An exposed strand edge poses a particular chemical problem: a binder has to replace the water on its backbone with well-aligned hydrogen bonds, while also accommodating the greasy and charged side chains around it. That is the situation on our target, a ParB N-terminal domain-containing protein from Sulfolobaceae. Every structure and effect described here comes from computation, with no experiment to confirm it.

The target sequence is: MNALIPHEDIDTSNLIKVAEQFKVTIRIKPIIADKNTFIIIDGHHRFNVLKNLGYKKIPVILIDYYSPEINVNKWYHKIPYNSLSIAVLDKFFSNEGDICIRIYNKEVCESTLYNLLWRLESYEKFLSTRLNLNVQKTPNKDGIEPPDISKEDVIRITEEGKVFPPKTTRHTYKFFIPEISLSIR

The starting minibinder, of 66 residues, is: MRRRRRRRSRAWREAEEIWRELVEEFRKYNPDWKVRPAEFDDDGNFRLWLELSDGRWIEIKMFFNP

In silico complex, binder last:
């Protein structure tokens, strides 16, 4: 039995959006996973939608994760400049350790990549939900630059039984992945 | 004793239709890629093999979701 193993957590609002789009179109991109570890490279929300709908056959592209066809990139986090968001920044980070990012004109640090990414997620969730500030994750270098994340980091976090926050990794491929129809027939 | 080798069933024919659509969509957007015929396993899962432009292969596998 080959279960796919996630490396990112699920965002409930995005899960609902993906499910609604799929129910209307019956079209979905295949899940992409590592052929050696079965770690999901891309498609966490799509996989969960299909499982929740009871699909017995889920389209998965199996590829060697270390293939040069796959690059691991990052999302840049654009947040508005705001004096209140700056004032609360230190409440979200321990500032212990040497894995650091720059937020506005301050440096924040953690001892592990996992802790840094989840504390950053918590800070941004506070900004969006409590301060009503729009936080966007973008492929363009604009805003907060998270630490680089390697393929080894992705494998390691899954071996520890953990996941990164949603939209932590941005995988790109040298090949085009089409959508397909998954009719109930 | 029951043989594990099976005749094509309705479920198998439905999987074959999904496979044909997948191949059609891949060829539409990746016209230079080579596609091998599907390989089906004993559980009715199938594999599609696509040859990348540099000769490497992508496997697309449909899982039976238990």
């Amino acid at each position: 039995m080959n279960a796919l193993i996630p490396h990112e957590d699920i965002d409930t609002s995005n899960l609902i959006k993906v499910a609604e789009q799929f129910k209307v179109t019956i079209r979905i991109k295949p899940i992409i996973a590592d052929k050696n570890t079965f770690i999901i490279i891309d498609g966490h929300h799509r996989f969960n939608v299909l499982k929740n709908l009871g699909y017995k056959k889920i389209p998965v592209i199996l590829i060697d994760y270390y293939s040069p066809e796959i690059n691991v990139n990052k999302w840049y986090h654009k947040i508005p400049y705001n004096s209140l968001s700056i004032a609360v920044l230190d409440k979200f980070f321990s500032n212990e350790g040497d894995i650091c990012i720059r937020i506005y004109n301050k440096e924040v640090c953690e001892s592990t990549l996992y802790n840094l990414l989840w504390r950053l997620e918590s800070y941004e969730k506070f900004l969006s939900t409590r301060l009503n500030l729009n936080v966007q994750k973008t492929p363009n270098k604009d805003g907060i630059e998270p630490p680089d994340i390697s393929k080894e980091d992705v494998i390691r976090i899954t071996e520890e039984g953990k996941v990164f926050p949603p939209k932590t990794t941005r995988h790109t491929y040298k090949f085009f992945i089409p959508e397909i129809s998954l009719s109930i027939r | 004793m029951r043989r594990r080798r099976r005749r094509r069933s309705r479920a198998w024919r439905e999987a074959e239709e999904i496979w044909r659509e997948l191949v059609e969509e891949f060829r539409k957007y990746n016209p230079d890629w080579k596609v091998r015929p599907a390989e089906f396993d004993d559980d009715g899962n199938f594999r599609l093999w696509l040859e990348l432009s540099d000769g490497r292969w992508i496997e697309i596998k449909m899982f039976f979701n238990p």

At the outset, the binder's fourth strand and tail pair with the target's backbone between Lys56 and Leu62. Its first helix and the following loop lie along a target loop, from Phe175 to Ser181, while binder Arg56 forms a salt bridge with target Glu69. Edited residues always belong to the binder, and each trial builds on the running best.

Trial 1 changes glutamate 17 to arginine, glutamate 25 to lysine, lysine 61 to arginine and phenylalanine 63 to leucine. The model estimates that these edits boost binding, and all four carry forward. On the helix, Arg17 reaches the backbone of target Ser181, and Lys25 trades a salt bridge with target Arg27 for a hydrogen bond to the target's Glu179 backbone. Arg61 keeps the strand pairing, while Leu63 adds packing on target Phe38. The new backbone bonds may help, but no edit is isolated.

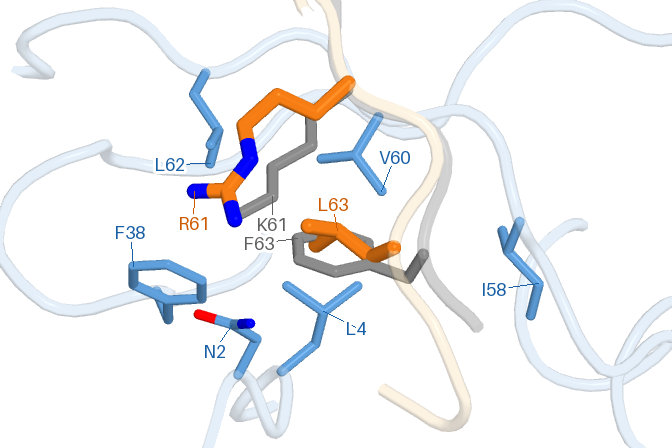
Phenylalanine 63 to leucine and lysine 61 to arginine near target Phe38, Val60 and Leu62, with old side chains gray, new ones orange and target residues blue. Here and below, any dashes link polar atoms that lie close in one sampled model; a bond that most other predictions lack is treated as absent in the text.

Trial 2, glutamate 14 to leucine with asparagine 65 to glutamate, seems to hurt predicted binding badly and is dropped. Glu14 had hydrogen-bonded to target Ser183, which a leucine side chain cannot do, and Asn65 had paired with the backbone of target Lys56. The model cannot place this variant reliably, so there are no new contacts to interpret.

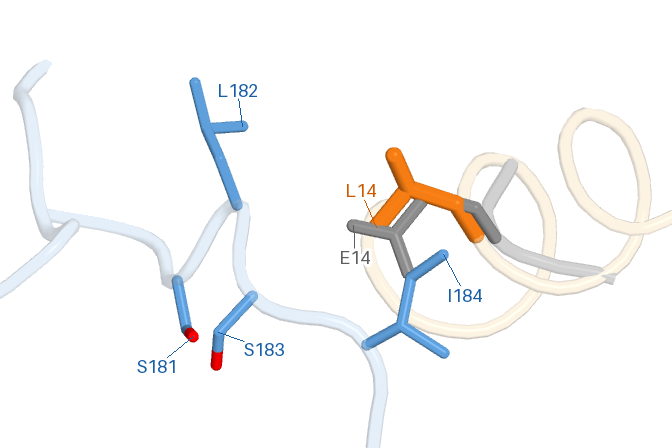
Glutamate 14 to leucine, with target Ser181 through Ile184.

Trial 3 changes serine 53 to alanine, isoleucine 60 to valine, phenylalanine 64 to aspartate and asparagine 65 to serine. What this does, basically, is improve predicted binding, giving a new running best. Where Phe64 lay against two target lysines, Asp64 forms a salt bridge with one, Lys57. Ser65 adds a hydrogen bond to the backbone of target Tyr55. Val60 still rests on target Ile61, and Ala53 stays clear of the interface. Small polar residues plausibly suit this basic patch, though the credit is shared.

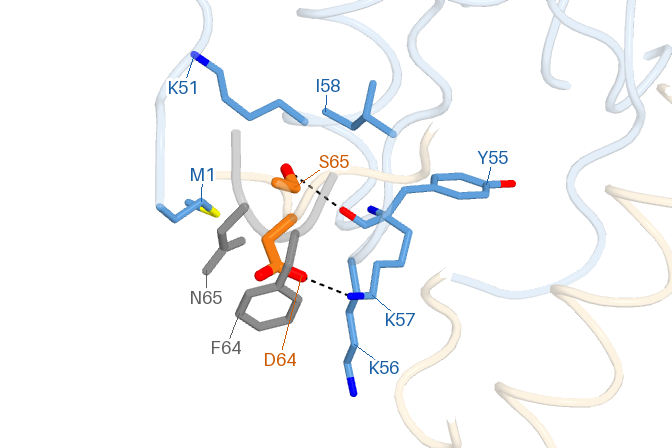
Asparagine 65 to serine and phenylalanine 64 to aspartate, near target Met1, Tyr55, Lys56 and Lys57.

In trial 4, aspartate 43 to glutamate and isoleucine 58 to threonine may render the binder less potent than the running best, and neither is kept. Glu43 preserves the backbone bond to target Lys57. Thr58 still touches target Ile63 and gains a hydrogen bond to the target's Leu62 backbone, but that bond may not repay putting a hydroxyl in greasy surroundings.

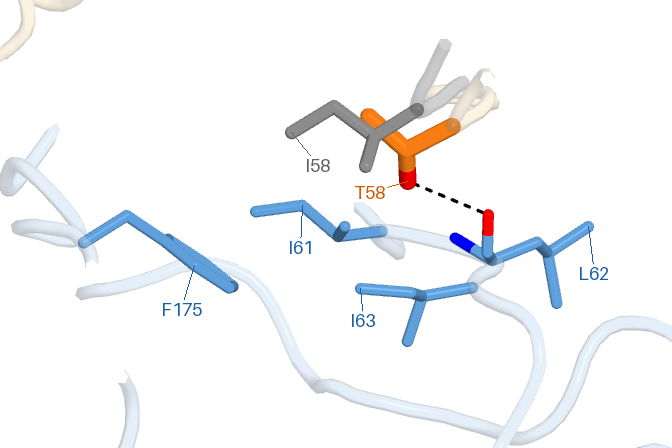
Isoleucine 58 to threonine, among target Ile61, Leu62, Ile63 and Phe175.

Trial 5 changes glutamate 21 to lysine and isoleucine 58 to valine. Think of the pair as a large downgrade to predicted binding, which we leave behind. Val58 keeps its contact with target Ile63. Glu21, however, had packed on target Ile180 and hydrogen-bonded to both the backbone and side chain of target Ser181, and Lys21 does none of this. Binder Glu14 and Arg17 lose bonds too, so the charge reversal is the likelier cause.

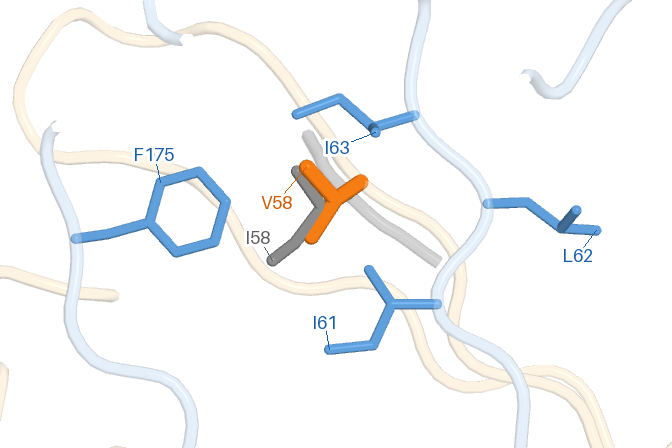
Isoleucine 58 to valine, beside target Ile61, Ile63 and Phe175.

Trial 6 changes tyrosine 29 to asparagine and methionine 62 to tyrosine. Judged against the running best, this variant's predicted hold is far firmer, and both edits stay. Asn29 touches target Phe176 as the tyrosine did. Tyr62 lies on target Lys57 and Pro59, giving up methionine's contact with target Ile58, and the binder's tail picks up contacts nearby. Aromatic rings often stack well on proline, but the contacts alone do not explain so large a gain.

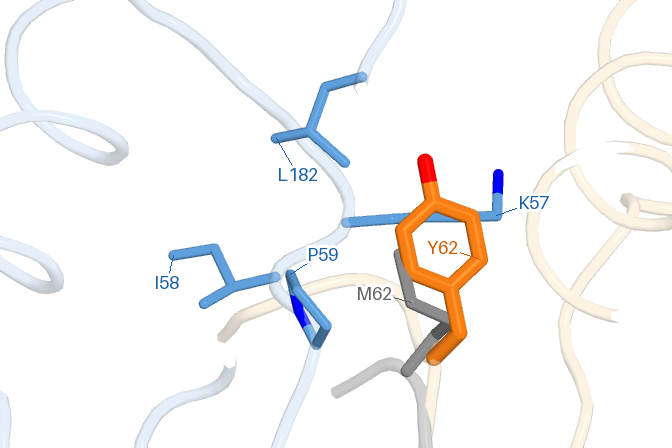
Methionine 62 to tyrosine, with target Lys57, Ile58, Pro59 and Leu182.

Trial 7 changes leucine 48 to methionine and leucine 52 to asparagine, both on the third strand. The model estimates stronger binding, so this becomes the running best. Leu52 only grazed target Glu69, whereas the Asn52 amide hydrogen-bonds to it, a more natural partnership for a carboxylate. Binder Phe26 also gains packing on target Phe175. Met48 makes no lasting target contact, although it could act through the binder's fold.

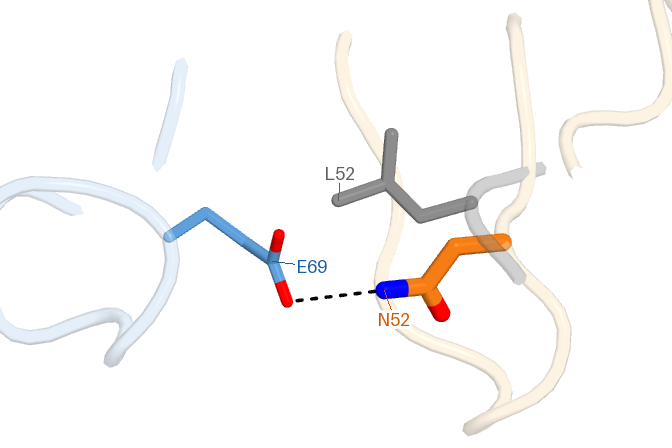
Leucine 52 to asparagine, next to target Glu69.

Trial 8, asparagine 45 to tyrosine with asparagine 52 to leucine, seems very damaging to predicted binding and is set aside. Tyr45 merely brushes target Lys57, as the asparagine did. Leu52 rests against target Glu69 without the hydrogen bond, and binder Phe26 loses target Phe175. This mirrors trial 7 and supports a polar residue at 52, though the tyrosine may contribute.

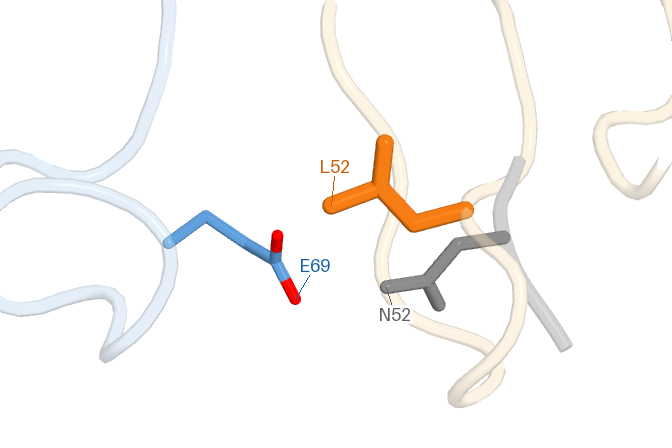
Asparagine 52 to leucine, next to target Glu69.

Trial 9 changes leucine 22 to threonine and glutamate 59 to tyrosine. In essence, this sharply reduces predicted binding, and the running best stands. Thr22 still meets target Ile180, but offers it less hydrocarbon. Tyr59 keeps the pairing with target Leu62 and reaches target Lys35, while binder Arg56 loses its salt bridge to target Glu69. Either the thinner packing or that lost bridge could matter.

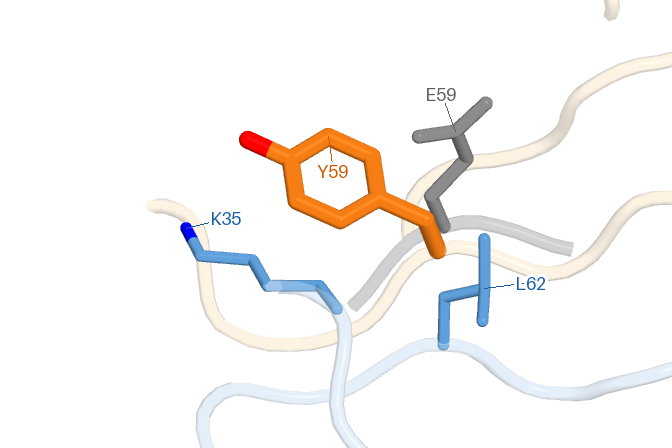
Glutamate 59 to tyrosine, with target Lys35 and Leu62.

In trial 10, tryptophan 33 to glutamine and asparagine 52 to leucine may leave the binder far less potent, so they are discarded. Trp33 had packed on target Glu69 and Phe175, while Gln33 only skims target Pro178. Leu52 gives up its hydrogen bond and lies on target Phe175 as the whole binder shifts, shedding helix bonds to target Ser181 and Ser183. The indole may help set the binder's position.

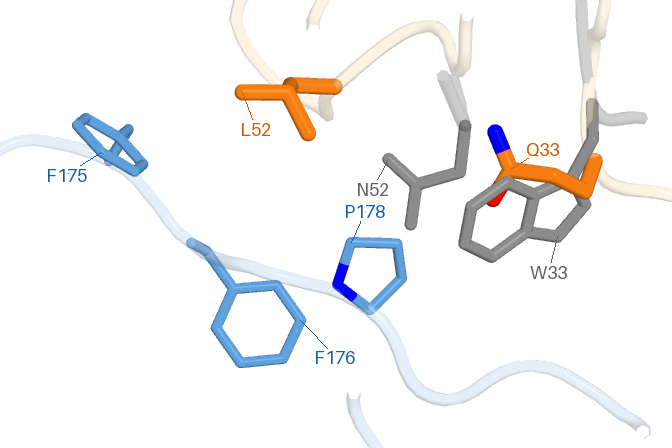
Asparagine 52 to leucine and tryptophan 33 to glutamine near target Phe175, Phe176 and Pro178, with the old binder laid onto the new pose.

Trial 11 combines tryptophan 33 to glutamine with valine 60 to phenylalanine. Think of it as a steep predicted downgrade, with neither edit retained. Gln33 has no stable partner, and the binder's Phe26 and Asn30 lose their contacts with target Phe175 and Phe176, respectively. Phe60 leaves target Ile61 for target Pro30 and Pro59, suggesting that the ring does not fit where valine sat.

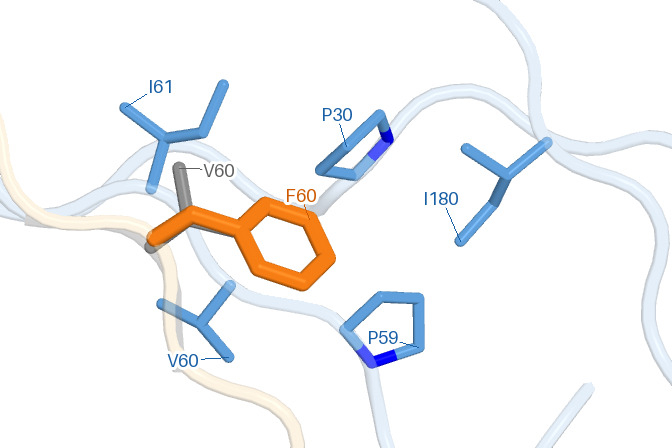
Valine 60 to phenylalanine, among target Pro30, Pro59, Ile61 and Ile180.

Trial 12 changes asparagine 30 to alanine, tryptophan 33 to glutamine, aspartate 42 to glutamate and proline 66 to asparagine. Against the running best, the modelled grip is far looser, and the set is dropped. Ala30 loses the hydrogen bond to the backbone of target Phe176, Asn66 scarcely touches target Met1 where proline packed, and Glu42 and Gln33 make no steady contact. Every variant with Gln33 fares badly, which implicates the missing tryptophan without isolating it.

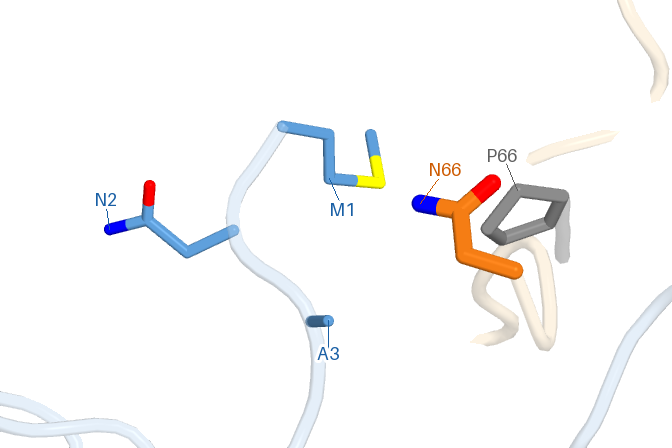
Proline 66 to asparagine, near target Met1, Asn2 and Ala3.

Trial 13 changes glutamate 59 to tyrosine and proline 66 to asparagine. The model estimates diminished binding, so the running best is unchanged. Tyr59 keeps glutamate's contacts with target Leu62, but Asn66 again loosens from target Met1, and binder Val60 loses target Ile61. The smaller penalty than in trial 9 hints that Thr22 contributed there.

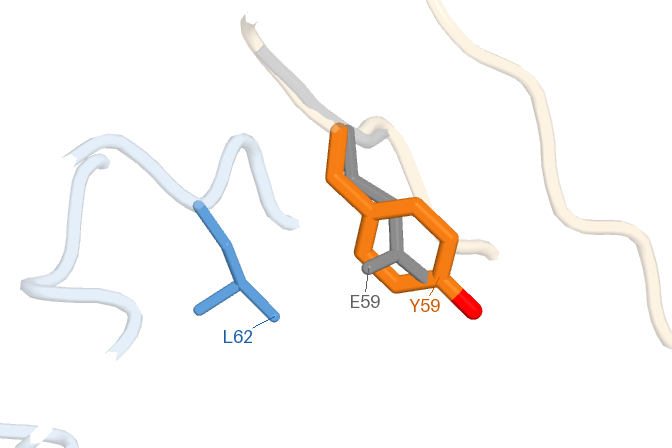
Glutamate 59 to tyrosine, beside target Leu62.

Trial 14 changes asparagine 30 to alanine, asparagine 52 to leucine, tyrosine 62 to methionine and proline 66 to asparagine. The combination seems to hurt predicted binding and goes no further. The hydrogen bonds to target Phe176 and Glu69 disappear, while Met62 regains target Ile58 and Asn66 sits loosely by target Met1. The loss is milder than in trial 8, perhaps cushioned by new helix contacts with target Ser183 and Ile184, so Leu52 need not be ruinous.

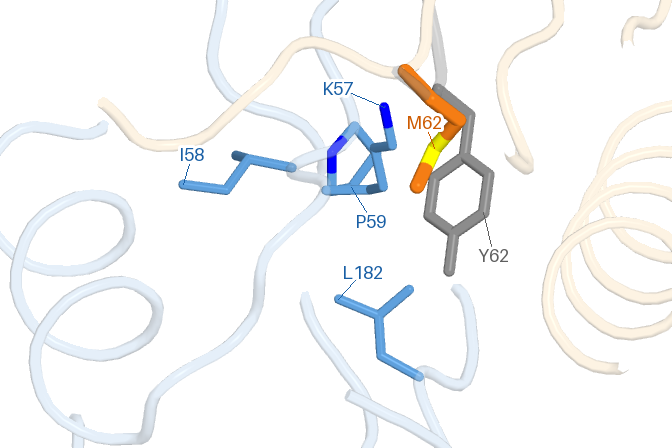
Tyrosine 62 to methionine, with target Lys57, Ile58 and Pro59.

Trial 15 changes asparagine 30 to phenylalanine, glutamate 59 to valine, arginine 61 to glycine and tyrosine 62 to leucine. What this does is cut predicted binding heavily, and nothing carries forward. Phe30 touches target Phe175 and Phe176 but forfeits the hydrogen bond, and Leu62 contacts the target much as methionine did. Val59 and Gly61 keep their backbone pairing, yet neither packs on target Leu62. Pairing alone appears insufficient, and glycine may also make the strand floppier.

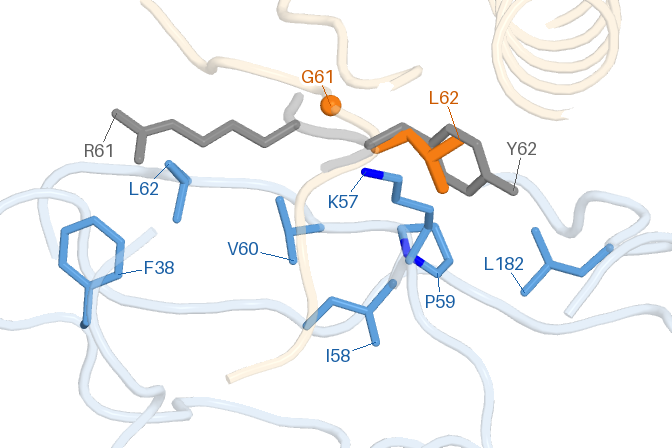
Tyrosine 62 to leucine and arginine 61 to glycine, near target Phe38, Pro59, Val60 and Leu62.

In trial 16, lysine 25 to histidine, phenylalanine 26 to leucine, arginine 56 to tryptophan and arginine 61 to lysine may make the binder much less potent, and they are not adopted. His25 loses the bond to the target's Glu179 backbone, and Leu26 keeps target Pro178 but not Phe175. Trp56 spreads over target Asp64, Ser67 and Pro68 at the expense of the Glu69 salt bridge. Lys61 preserves arginine's contacts, making it the least likely culprit.

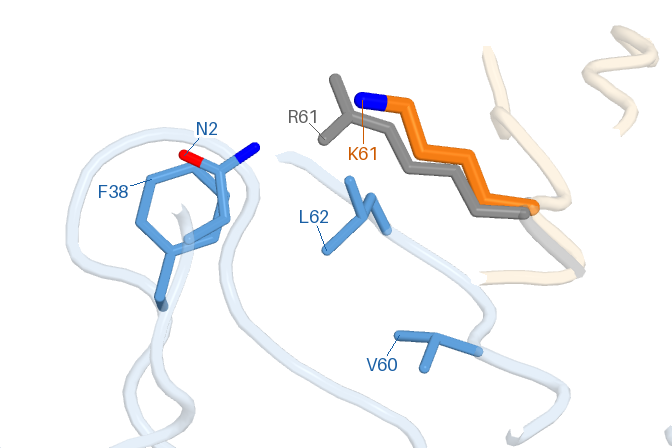
Arginine 61 to lysine, with target Phe38, Val60 and Leu62.

Trial 17 changes arginine 56 to histidine and isoleucine 58 to leucine. Think of this as about neutral for predicted binding, leaving the running best in place. His56 replaces the salt bridge to target Glu69 with a hydrogen bond, and Leu58 touches target Ile61, Ile63 and Phe175 just as isoleucine did. Each seems to preserve the chemistry its position needs.

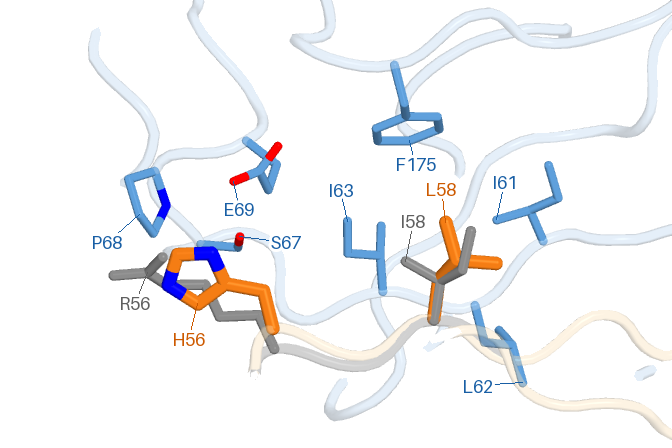
Isoleucine 58 to leucine and arginine 56 to histidine, near target Ile61, Ile63, Glu69 and Phe175.

The overall best comes from trial 7 and carries the edits of trials 1, 3, 6 and 7. It has a confidently modelled interface and is predicted to bind far better than the start.

Its sequence is: MRRRRRRRSRAWREAERIWRELVEKFRKNNPDWKVRPAEFDDDGNFRMWLENADGRWIEVRYLDSP

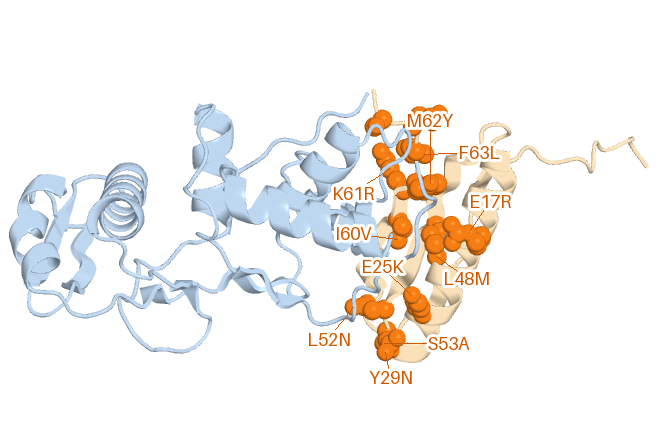
The final complex, with the target pale blue, the binder pale orange and side chains that differ from the start as orange spheres.

Although edits always come in groups, the predictions favor a consistent chemistry. They favor a paired binder strand with a full-sized aliphatic residue at 58, a compact one at 60, tyrosine at 62 over target Pro59, and side chains at 59 and 61 long enough to cover target Leu62. In the tail, they favor Asp64 against target Lys57, followed by serine and proline. Target Glu69 appears to want hydrogen-bond donors, asparagine at binder position 52 and arginine or histidine at 56.

Along the target's Phe175 to Ser183 loop, the predictions favor hydrophobic packing from binder Leu22, Phe26 and Trp33, with hydrogen bonds from Glu14, Arg17, Glu21, Lys25 and Asn30. They argue against losing the tryptophan, reversing the charge at 21, putting a ring at 60 or glycine at 61, and exchanging a well-placed hydrogen bond for extra bulk.